# Editing a minibinder against an Actinomycetes cupin domain protein

The target was the (S)-ureidoglycine aminohydrolase cupin domain-containing protein from Actinomycetes.

Target sequence: MSENEALASAKTGSETVSLRHVMANTVALPQPQSKPTSRTGQMESTLSLWEAGPHTSTGVWECEPGEFTAVRDTCTEVCQILSGTATVHGDDGTSVHLAAGSLLVLPIGWRGTWVIHETIRKTYVLVGAATEPEPIAEPH

Starting binder sequence: NNPPAPPPNINPEDQEEIVYLQRELLRRKRQGQQGQQQQQLEQRLERALEIALQRLQQNPRASRRERNFVFKYQYYFNYYIKR

In silico complex, binder last:
Amino acid sequence: MSENEALASAKTGSETVSLRHVMANTVALPQPQSKPTSRTGQMESTLSLWEAGPHTSTGVWECEPGEFTAVRDTCTEVCQILSGTATVHGDDGTSVHLAAGSLLVLPIGWRGTWVIHETIRKTYVLVGAATEPEPIAEPH
Amino acid sequence: NNPPAPPPNINPEDQEEIVYLQRELLRRKRQGQQGQQQQQLEQRLERALEIALQRLQQNPRASRRERNFVFKYQYYFNYYIKR
């Protein structure tokens, strides 16, 4: 709410600005395609509702059971699980079980693995950094 | 049928993982690391790039930025890693 209000207040001189709306839990998603980083051949689908530059967006995503690794180098992801189940394992050794209603934050710098047990449908918000993040630190 | 607004052809998380894998493999190669784990990571990056190319081919409306990303990282893989 406040984020949308701030964006609207910053926009001047435009003709008309309209809200965007979908029923995230039921909206039809595009034809699924193979997820490039899946270890198990999962199919995924994304409906992008809004994009503001290369690192900031929101939408709805679905993915089949299976496993993939993920990193967050350029954005923080905030997502809420609408249906399905998964376990997210951080490279720091943490594990979180996800189910409908789960609210998850994957901050910049996070690395880990998603293990999807039942097809996940989620909403997501990607929030880019104000500047390019530092490269991942390497040992000397 | 294509929707009016083009969906992202390669999700941001997939792009970030591809970049991560490429950086990690180059780092390991400079340090002289070899073996089964190295080969498995190379195969994963190769497969991810192959699937990304397939998705671009199936969606000719993919943005120039996405095409440039996939071709750039395919070039890096072929020249710096697979070599």
């Amino acid at each position: 709410m406040s984020e949308n209000e701030a964006l609207a207040s910053a926009k001047t001189g435009s003709e008309t600005v309209s809200l965007r709306h979908v029923m995230a839990n039921t909206v039809a998603l595009p034809q699924p395609q193979s997820k490039p980083t899946s270890r198990t051949g999962q199919m995924e689908s994304t409906l992008s509702l809004w994009e503001a530059g290369p690192h900031t967006s929101t939408g709805v995503w679905e993915c089949e059971p299976g496993e993939f690794t993920a990193v967050r180098d350029t954005c923080t992801e905030v997502c809420q699980i609408l249906s399905g189940t998964a376990t997210v394992h951080g490279d720091d050794g943490t594990s979180v079980h996800l189910a409908a209603g789960s609210l998850l934050v994957l901050p910049i710098g996070w690395r880990g693995t998603w293990v999807i047990h039942e097809t996940i449908r989620k909403t997501y918000v990607l929030v880019g950094a104000a500047t390019e993040p530092e490269p991942i630190a390497e040992p000397h | 049928n294509n929707p009016p607004a083009p969906p992202p052809n390669i999700n941001p998380e997939d792009q970030e993982e591809i970049v991560y894998l490429q950086r990690e493999l180059l780092r390991r190669k400079r340090q002289g690391q070899q073996g089964q784990q190295q080969q498995q990571l190379e195969q994963r990056l190769e497969r991810a790039l192959e699937i990304a190319l397939q998705r671009l081919q199936q969606n000719p409306r993919a943005s120039r930025r996405e095409r440039n990303f996939v071709f750039k990282y395919q070039y890096y893989f072929n020249y710096y890693i697979k070599r």

All structures and binding outcomes described here were computed rather than measured.

## E16M, E17L, I51L and R55K

Combining E16M and E17L in helix 1 with I51L and R55K in helix 2 brought a steep decline in predicted affinity from the starting design. The variant could not be placed reliably on the target. Binder E16 had formed a salt bridge with target R72 and hydrogen bonds to D73 and T74, while binder E17 had hydrogen-bonded to target T69. Hydrophobic side chains cannot replace that carboxylate chemistry, although the helix 2 edits may also have contributed.

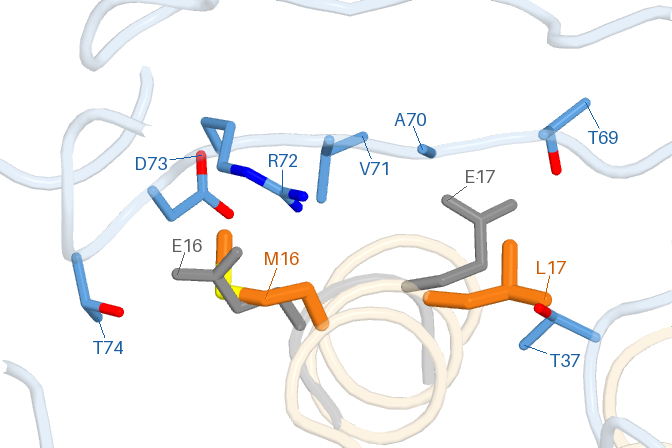
E16M and E17L overlaid on the earlier pose, with old side chains gray, new ones orange and target residues, including T69, R72 and T74, blue. These views use one predicted model apiece and draw its polar contacts as dashes; only those that persist from model to model count as bonds in the text.

## E13I, E16V and R65V

The effect of E13I and E16V in helix 1, with R65V in helix 3, was greatly reduced predicted engagement relative to the running best. No dependable binding mode emerged. Binder E13 had paired with target K35 and R72, and binder E16 with that same arginine, whereas binder R65 only grazed target P54. Leaving those basic target residues without partners was a plausible cause.

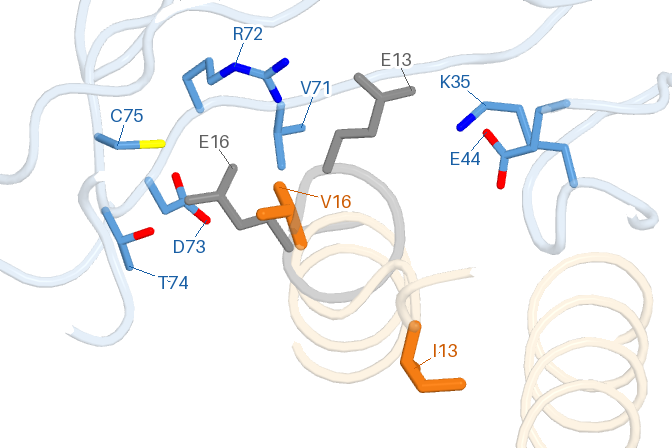
E16V and E13I overlaid on the earlier pose, near target K35, R72 and T74.

## E13N, Y20F, R30K and A48S

For E13N, Y20F and R30K in helix 1, plus A48S in helix 2, the computed call was far worse. The binder's placement became uncertain. Beyond removing the charge of binder E13, the edits altered Y20, which had rested against target V71 and R111, and made binder position 48 polar beside target P36. Binder R30 had made no consistent contact. No one edit could be singled out.

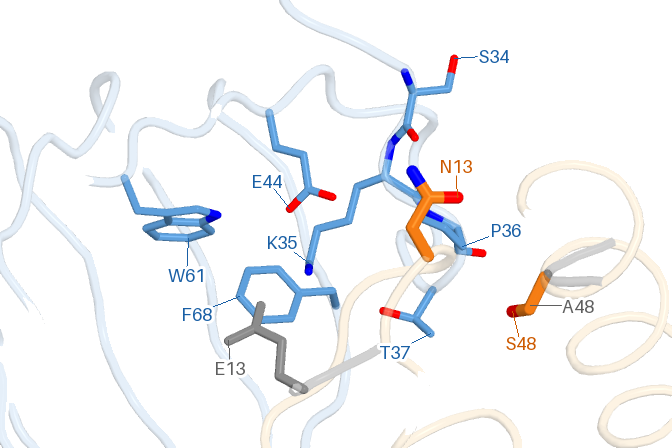
E13N and A48S overlaid on the earlier pose, near target K35, P36 and E44.

## R23V, R27K, I51L and R55L

When R23V and R27K in helix 1 and I51L and R55L in helix 2 were introduced, predicted binding weakened severely. No convincing complex formed. The two helix 1 arginines had made little or no contact, so suspicion fell on helix 2. Binder I51 had fitted against target S34 and P36, where leucine's different branching might matter. Binder R55 had reached target E44 and the S34 backbone through polar contacts that leucine cannot make.

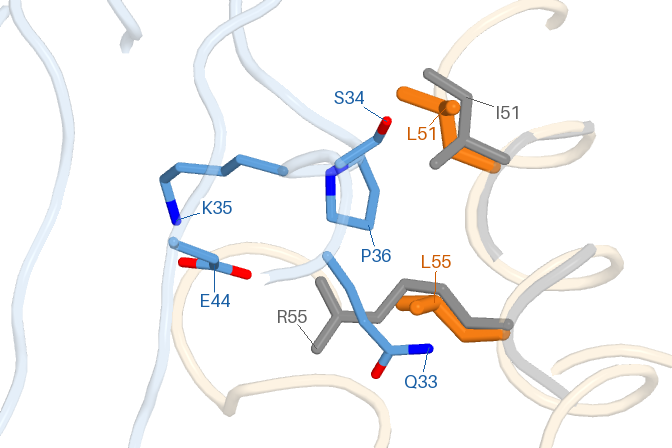
R55L and I51L overlaid on the earlier pose, near target Q33, S34, P36 and E44.

## E17L, A48S, I51L and R65M

E17L, A48S, I51L and R65M, spread over the three helices, sent predicted binding sharply down. Again the model found no trustworthy pose. Binder E17 had lain against target T37 and T69, and binder A48 and I51 against target P36. Disturbing these neighbouring contacts together may have been too much. I51L never appeared alone, so its own cost stayed unknown.

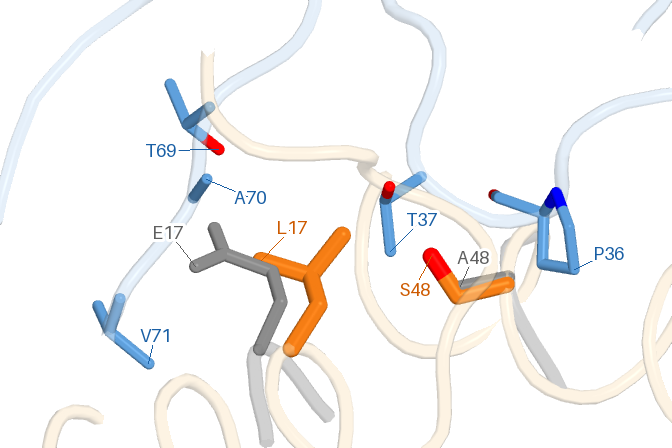
E17L and A48S overlaid on the earlier pose, near target P36, T37 and T69.

## D14N

D14N, in helix 1, produced a large decline in predicted affinity from the running best, still the starting design. Binder D14 had formed a salt bridge with target K35, nestled against P36 and T37, and hydrogen-bonded to T37. Asparagine is nearly the same size but neutral, yet the variant had no well-defined position on the target. That suggested the negative charge mattered here, even with the acidic target E44 nearby.

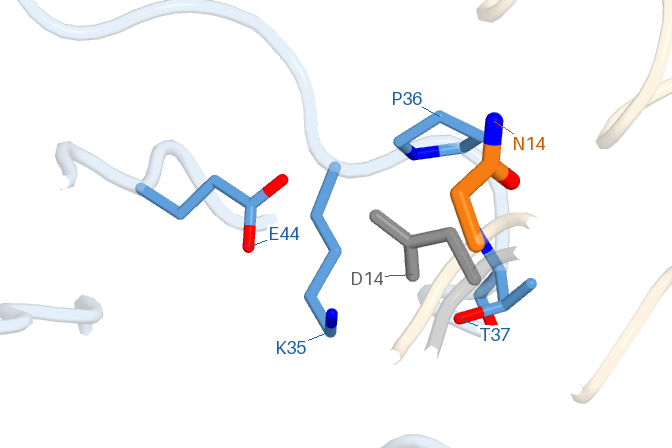
D14N overlaid on the earlier pose, near target K35, P36, T37 and E44.

## N11A

N11A, in the loop before helix 1, greatly improved predicted engagement, and this variant became the running best. Binder N11 had hydrogen-bonded to target E44 and T46, while alanine only brushed those residues and W61. The pose shifted: binder E13 gained packing with target F68, and binder E16 with target T74. E13 also lost its salt bridge to target R72 but moved clear of the like-charged E77. The asparagine's hydrogen bonds may have been holding the binder in a less favorable position.

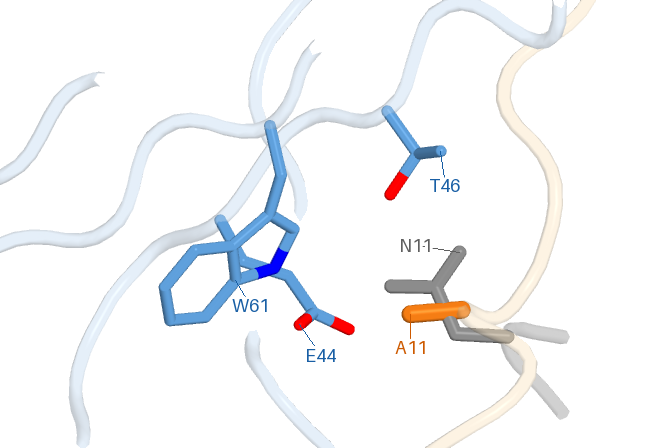
N11A beside target E44, T46 and W61.

## R55M

R55M, in helix 2, was predicted to be far worse than the running best. Binder R55 had lain along target Q33 and P36, hydrogen-bonded to the S34 backbone and paired with E44. Methionine kept only the Q33 packing, and a restored salt bridge between binder E13 and target R72 did not compensate. In this background, a flexible, neutral chain apparently offered too little in exchange for arginine's contacts.

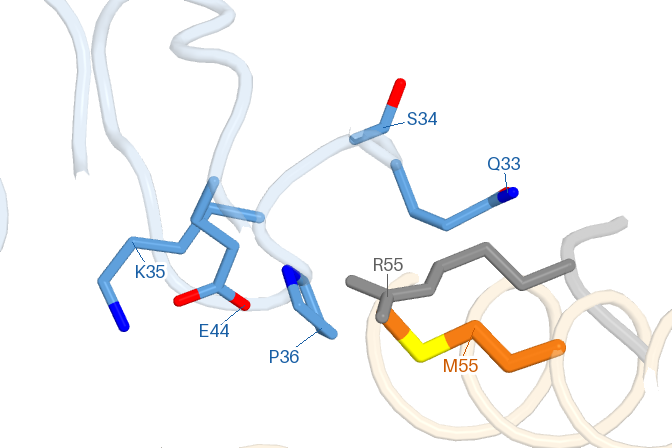
R55M beside target Q33, S34, P36 and E44.

## A52L

When A52L was introduced into helix 2, predicted binding was essentially unchanged, and the edit was not kept. Alanine had scarcely reached target P36, whereas leucine sat against its ring. However, binder R55 lost its own packing with that proline, so one contact may simply have replaced another.

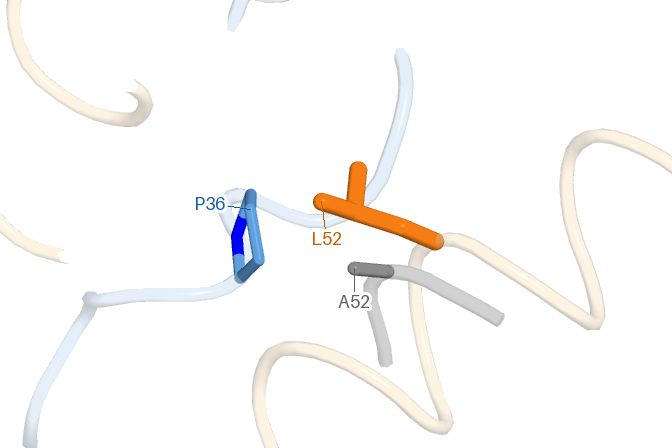
A52L beside target P36.

## R23H, Q58T, K72S and Y76V

With R23H in helix 1, Q58T in helix 2, and K72S and Y76V in helix 3, predicted binding fell far below the running best. Binder position 23 lost its salt bridge to target D73, and binder V76 met target A137 where tyrosine had met P139. Binder positions 58 and 72 made only glancing contacts before and after. Elsewhere, binder E16 lost packing with target T74, though binder R47 gained a hydrogen bond to the target S38 backbone. The lost charge pair and aromatic ring were both plausible contributors.

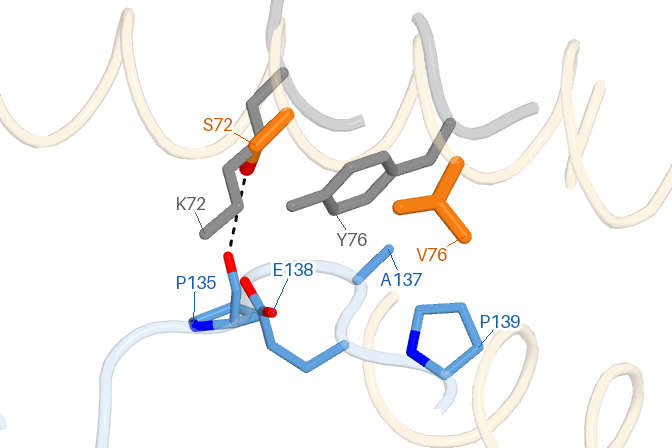
Y76V and K72S beside target P135, A137, E138 and P139.

## N9Q, E13Q and R55F

N9Q in the N-terminal loop, E13Q in helix 1 and R55F in helix 2 together improved predicted affinity, and all were carried forward. Binder Q9 hydrogen-bonded to the backbone of target S48, where the shorter asparagine had made no lasting contact. Binder Q13 stayed against target R72, giving up the K35 salt bridge but also the like-charge pairing with E44. Binder F55 packed only against target Q33. Binder P6, R23 and N59 gained contacts with target L47, I136 and Q33, respectively.

Phenylalanine lost the same contacts that methionine had, so arginine was not indispensable. Either the flat ring suited this spot better or the accompanying edits covered the loss.

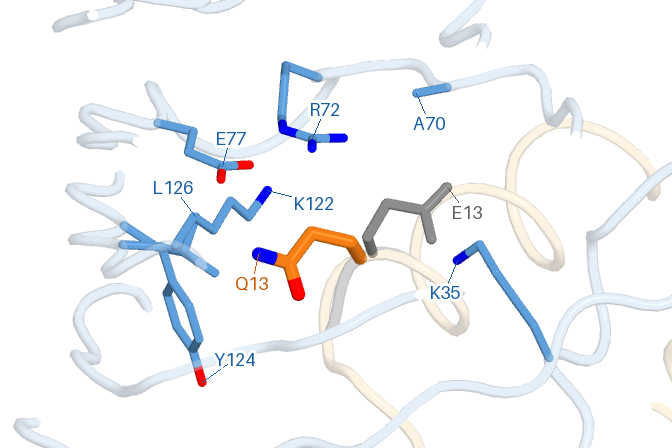
E13Q among target K35, A70, R72 and E77.

## Q9V, A11S and F55R

Q9V and A11S in the loop, with F55R in helix 2, strongly reduced predicted engagement. Binder R55 recovered its contacts with target S34, P36 and E44, but binder V9 lost the hydrogen bond to target S48, and binder S11 found no stable partner. Binder P6 left target L47, and binder P8 moved from target P30 and Q33 to T46. Binder E16 also came close to the like-charged target D73. The loop's rearrangement may have outweighed anything the arginine restored.

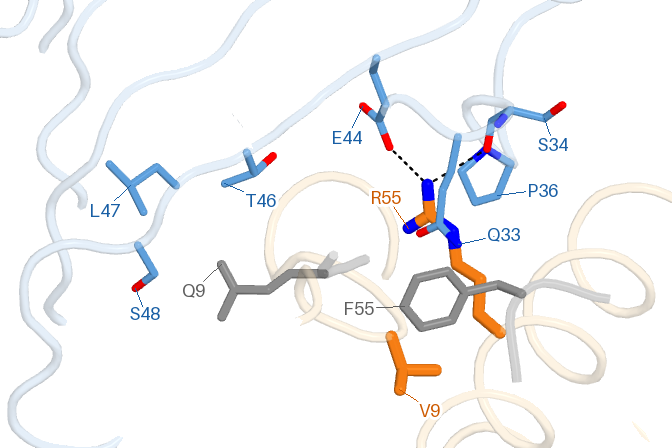
F55R and Q9V beside target Q33, P36, E44 and S48.

## R47K

For R47K, in helix 2, the computed call was no real difference, so arginine stayed. Binder R47 had hydrogen-bonded to the backbone of target S38, while lysine made no persistent contact. That bond seemed to contribute little, as often happens when water can satisfy the same groups.

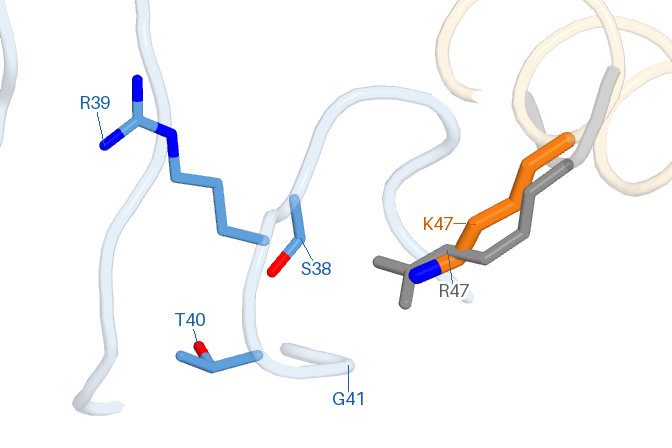
R47K beside target S38, R39, T40 and G41.

## P7A, E24K, A52L and F77Y

When P7A in the loop, E24K in helix 1, A52L in helix 2 and F77Y in helix 3 were introduced, predicted binding improved, making this variant the running best. Binder L52 settled against target P36. Binder position 7 still only skimmed target P30, and binder positions 24 and 77 remained off the interface. Binder I18 gained packing with target P36 and T37, and binder E17 with target A70, while binder Y73 lost target I136.

Leucine may have been more useful now that binder position 55 no longer covered the proline. It had been neutral alone, however, and the gain could only be assigned to the whole set.

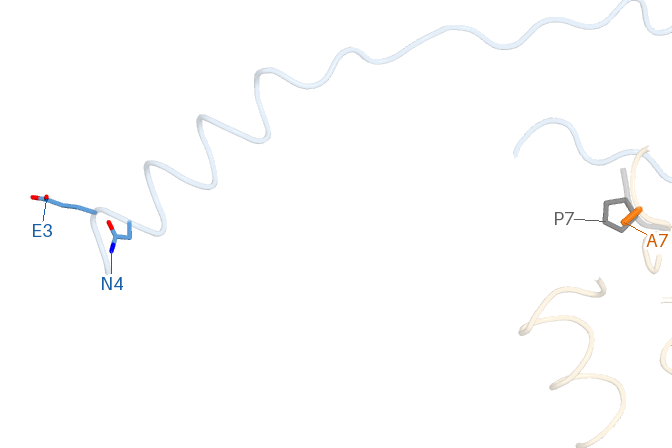
P7A with target E3 and N4.

## K72R

K72R, in the binder's helix 3, left predicted binding flat and was not adopted. The lysine had formed a salt bridge with target E138, whereas the arginine held no regular contact. Binder Q22 picked up packing with target I136. Either these changes offset each other or the salt bridge to the target's C-terminal tail was worth little.

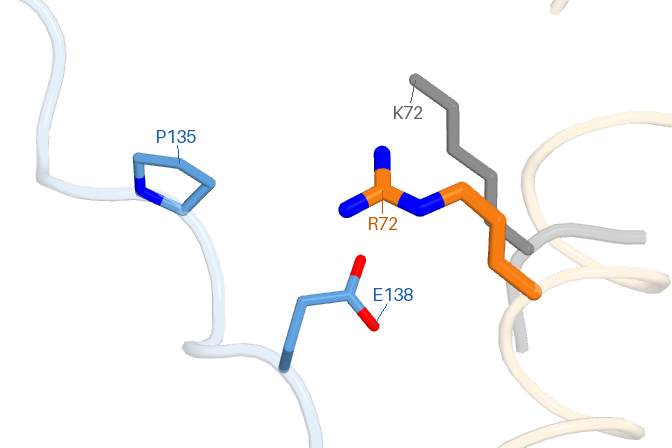
Binder edit K72R beside target P135 and E138.

## D14L, R23A and F55H

D14L and R23A in helix 1, with F55H in helix 2, caused a steep decline in predicted affinity. The model could no longer settle on a pose. Leucine could not reproduce the polar contacts of binder D14 with target K35 and T37, a likely cause given the D14N result. Binder R23 and F55 had rested on target P135 and Q33, respectively, so those edits may have added to the loss.

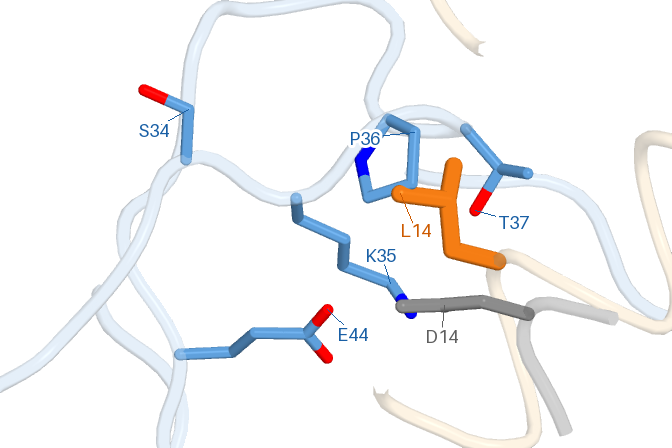
D14L overlaid on the earlier pose, near target K35, P36 and T37.

## Q9W

Q9W, in the N-terminal loop, reduced predicted engagement relative to the running best. Tryptophan spread over target T46, S48 and E51 but gave up glutamine's hydrogen bond to the S48 backbone, and binder E17 lost its packing with target A70. A bulky ring appeared to suit this polar stretch of strand less well than a well-placed amide.

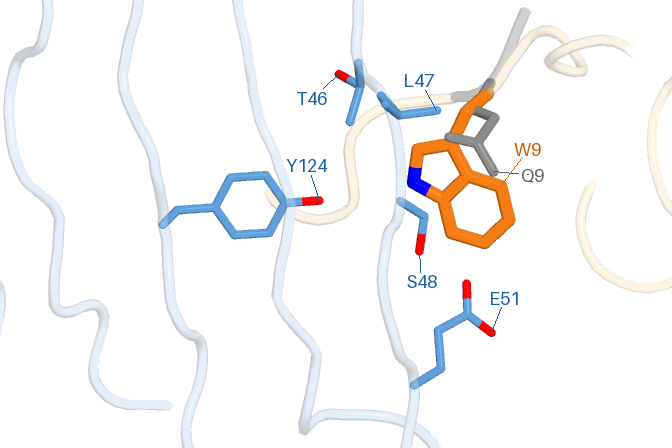
Q9W beside target T46, S48 and E51.

## The overall best design

The overall best was the variant that added P7A, E24K, A52L and F77Y to the earlier N11A, N9Q, E13Q and R55F. It was predicted to bind far better than the start, with a confidently modelled interface.

Final binder sequence: NNPPAPAPQIAPQDQEEIVYLQRKLLRRKRQGQQGQQQQQLEQRLERALEILLQFLQQNPRASRRERNFVFKYQYYYNYYIKR

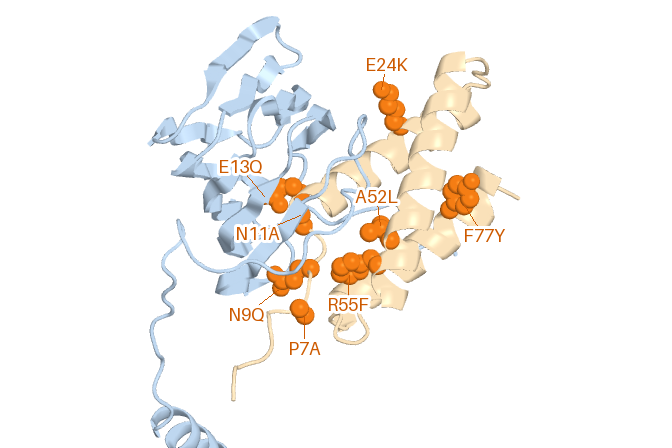
The whole final complex, with the target pale blue, the binder pale orange and side chains that differ from the start as orange spheres.

## What this target wants from a binder

The predictions favored a polar, partly acidic face on helix 1. The clearest case was binder D14, facing target K35 and T37. Binder E16 engaged target R72 through T74, binder E17 met target T69, and the ring of binder Y20 lay against target V71 and R111, though these positions were only edited in groups.

Around target P36, the favored design offered aliphatic side chains: binder I18, A48, I51 and L52. Binder position 55 depended on context, with arginine preferred to methionine early on and phenylalanine against target Q33 in the best design, alongside a neutral binder Q13. In the binder's loop, the predictions favored a small alanine at 11 and a hydrogen-bonding glutamine at 9. Binder Y75, Y76 and Y79 supplied aromatic packing against the target's tail at I136 and P139.

The predictions argued against neutralizing binder D14 or putting tryptophan at 9 and, less directly, against hydrophobic replacements at 16 and 17. They also gave no reason to preserve every polar contact: those at binder positions 47 and 72 were lost at little cost, and giving up those at 11 accompanied a large predicted gain.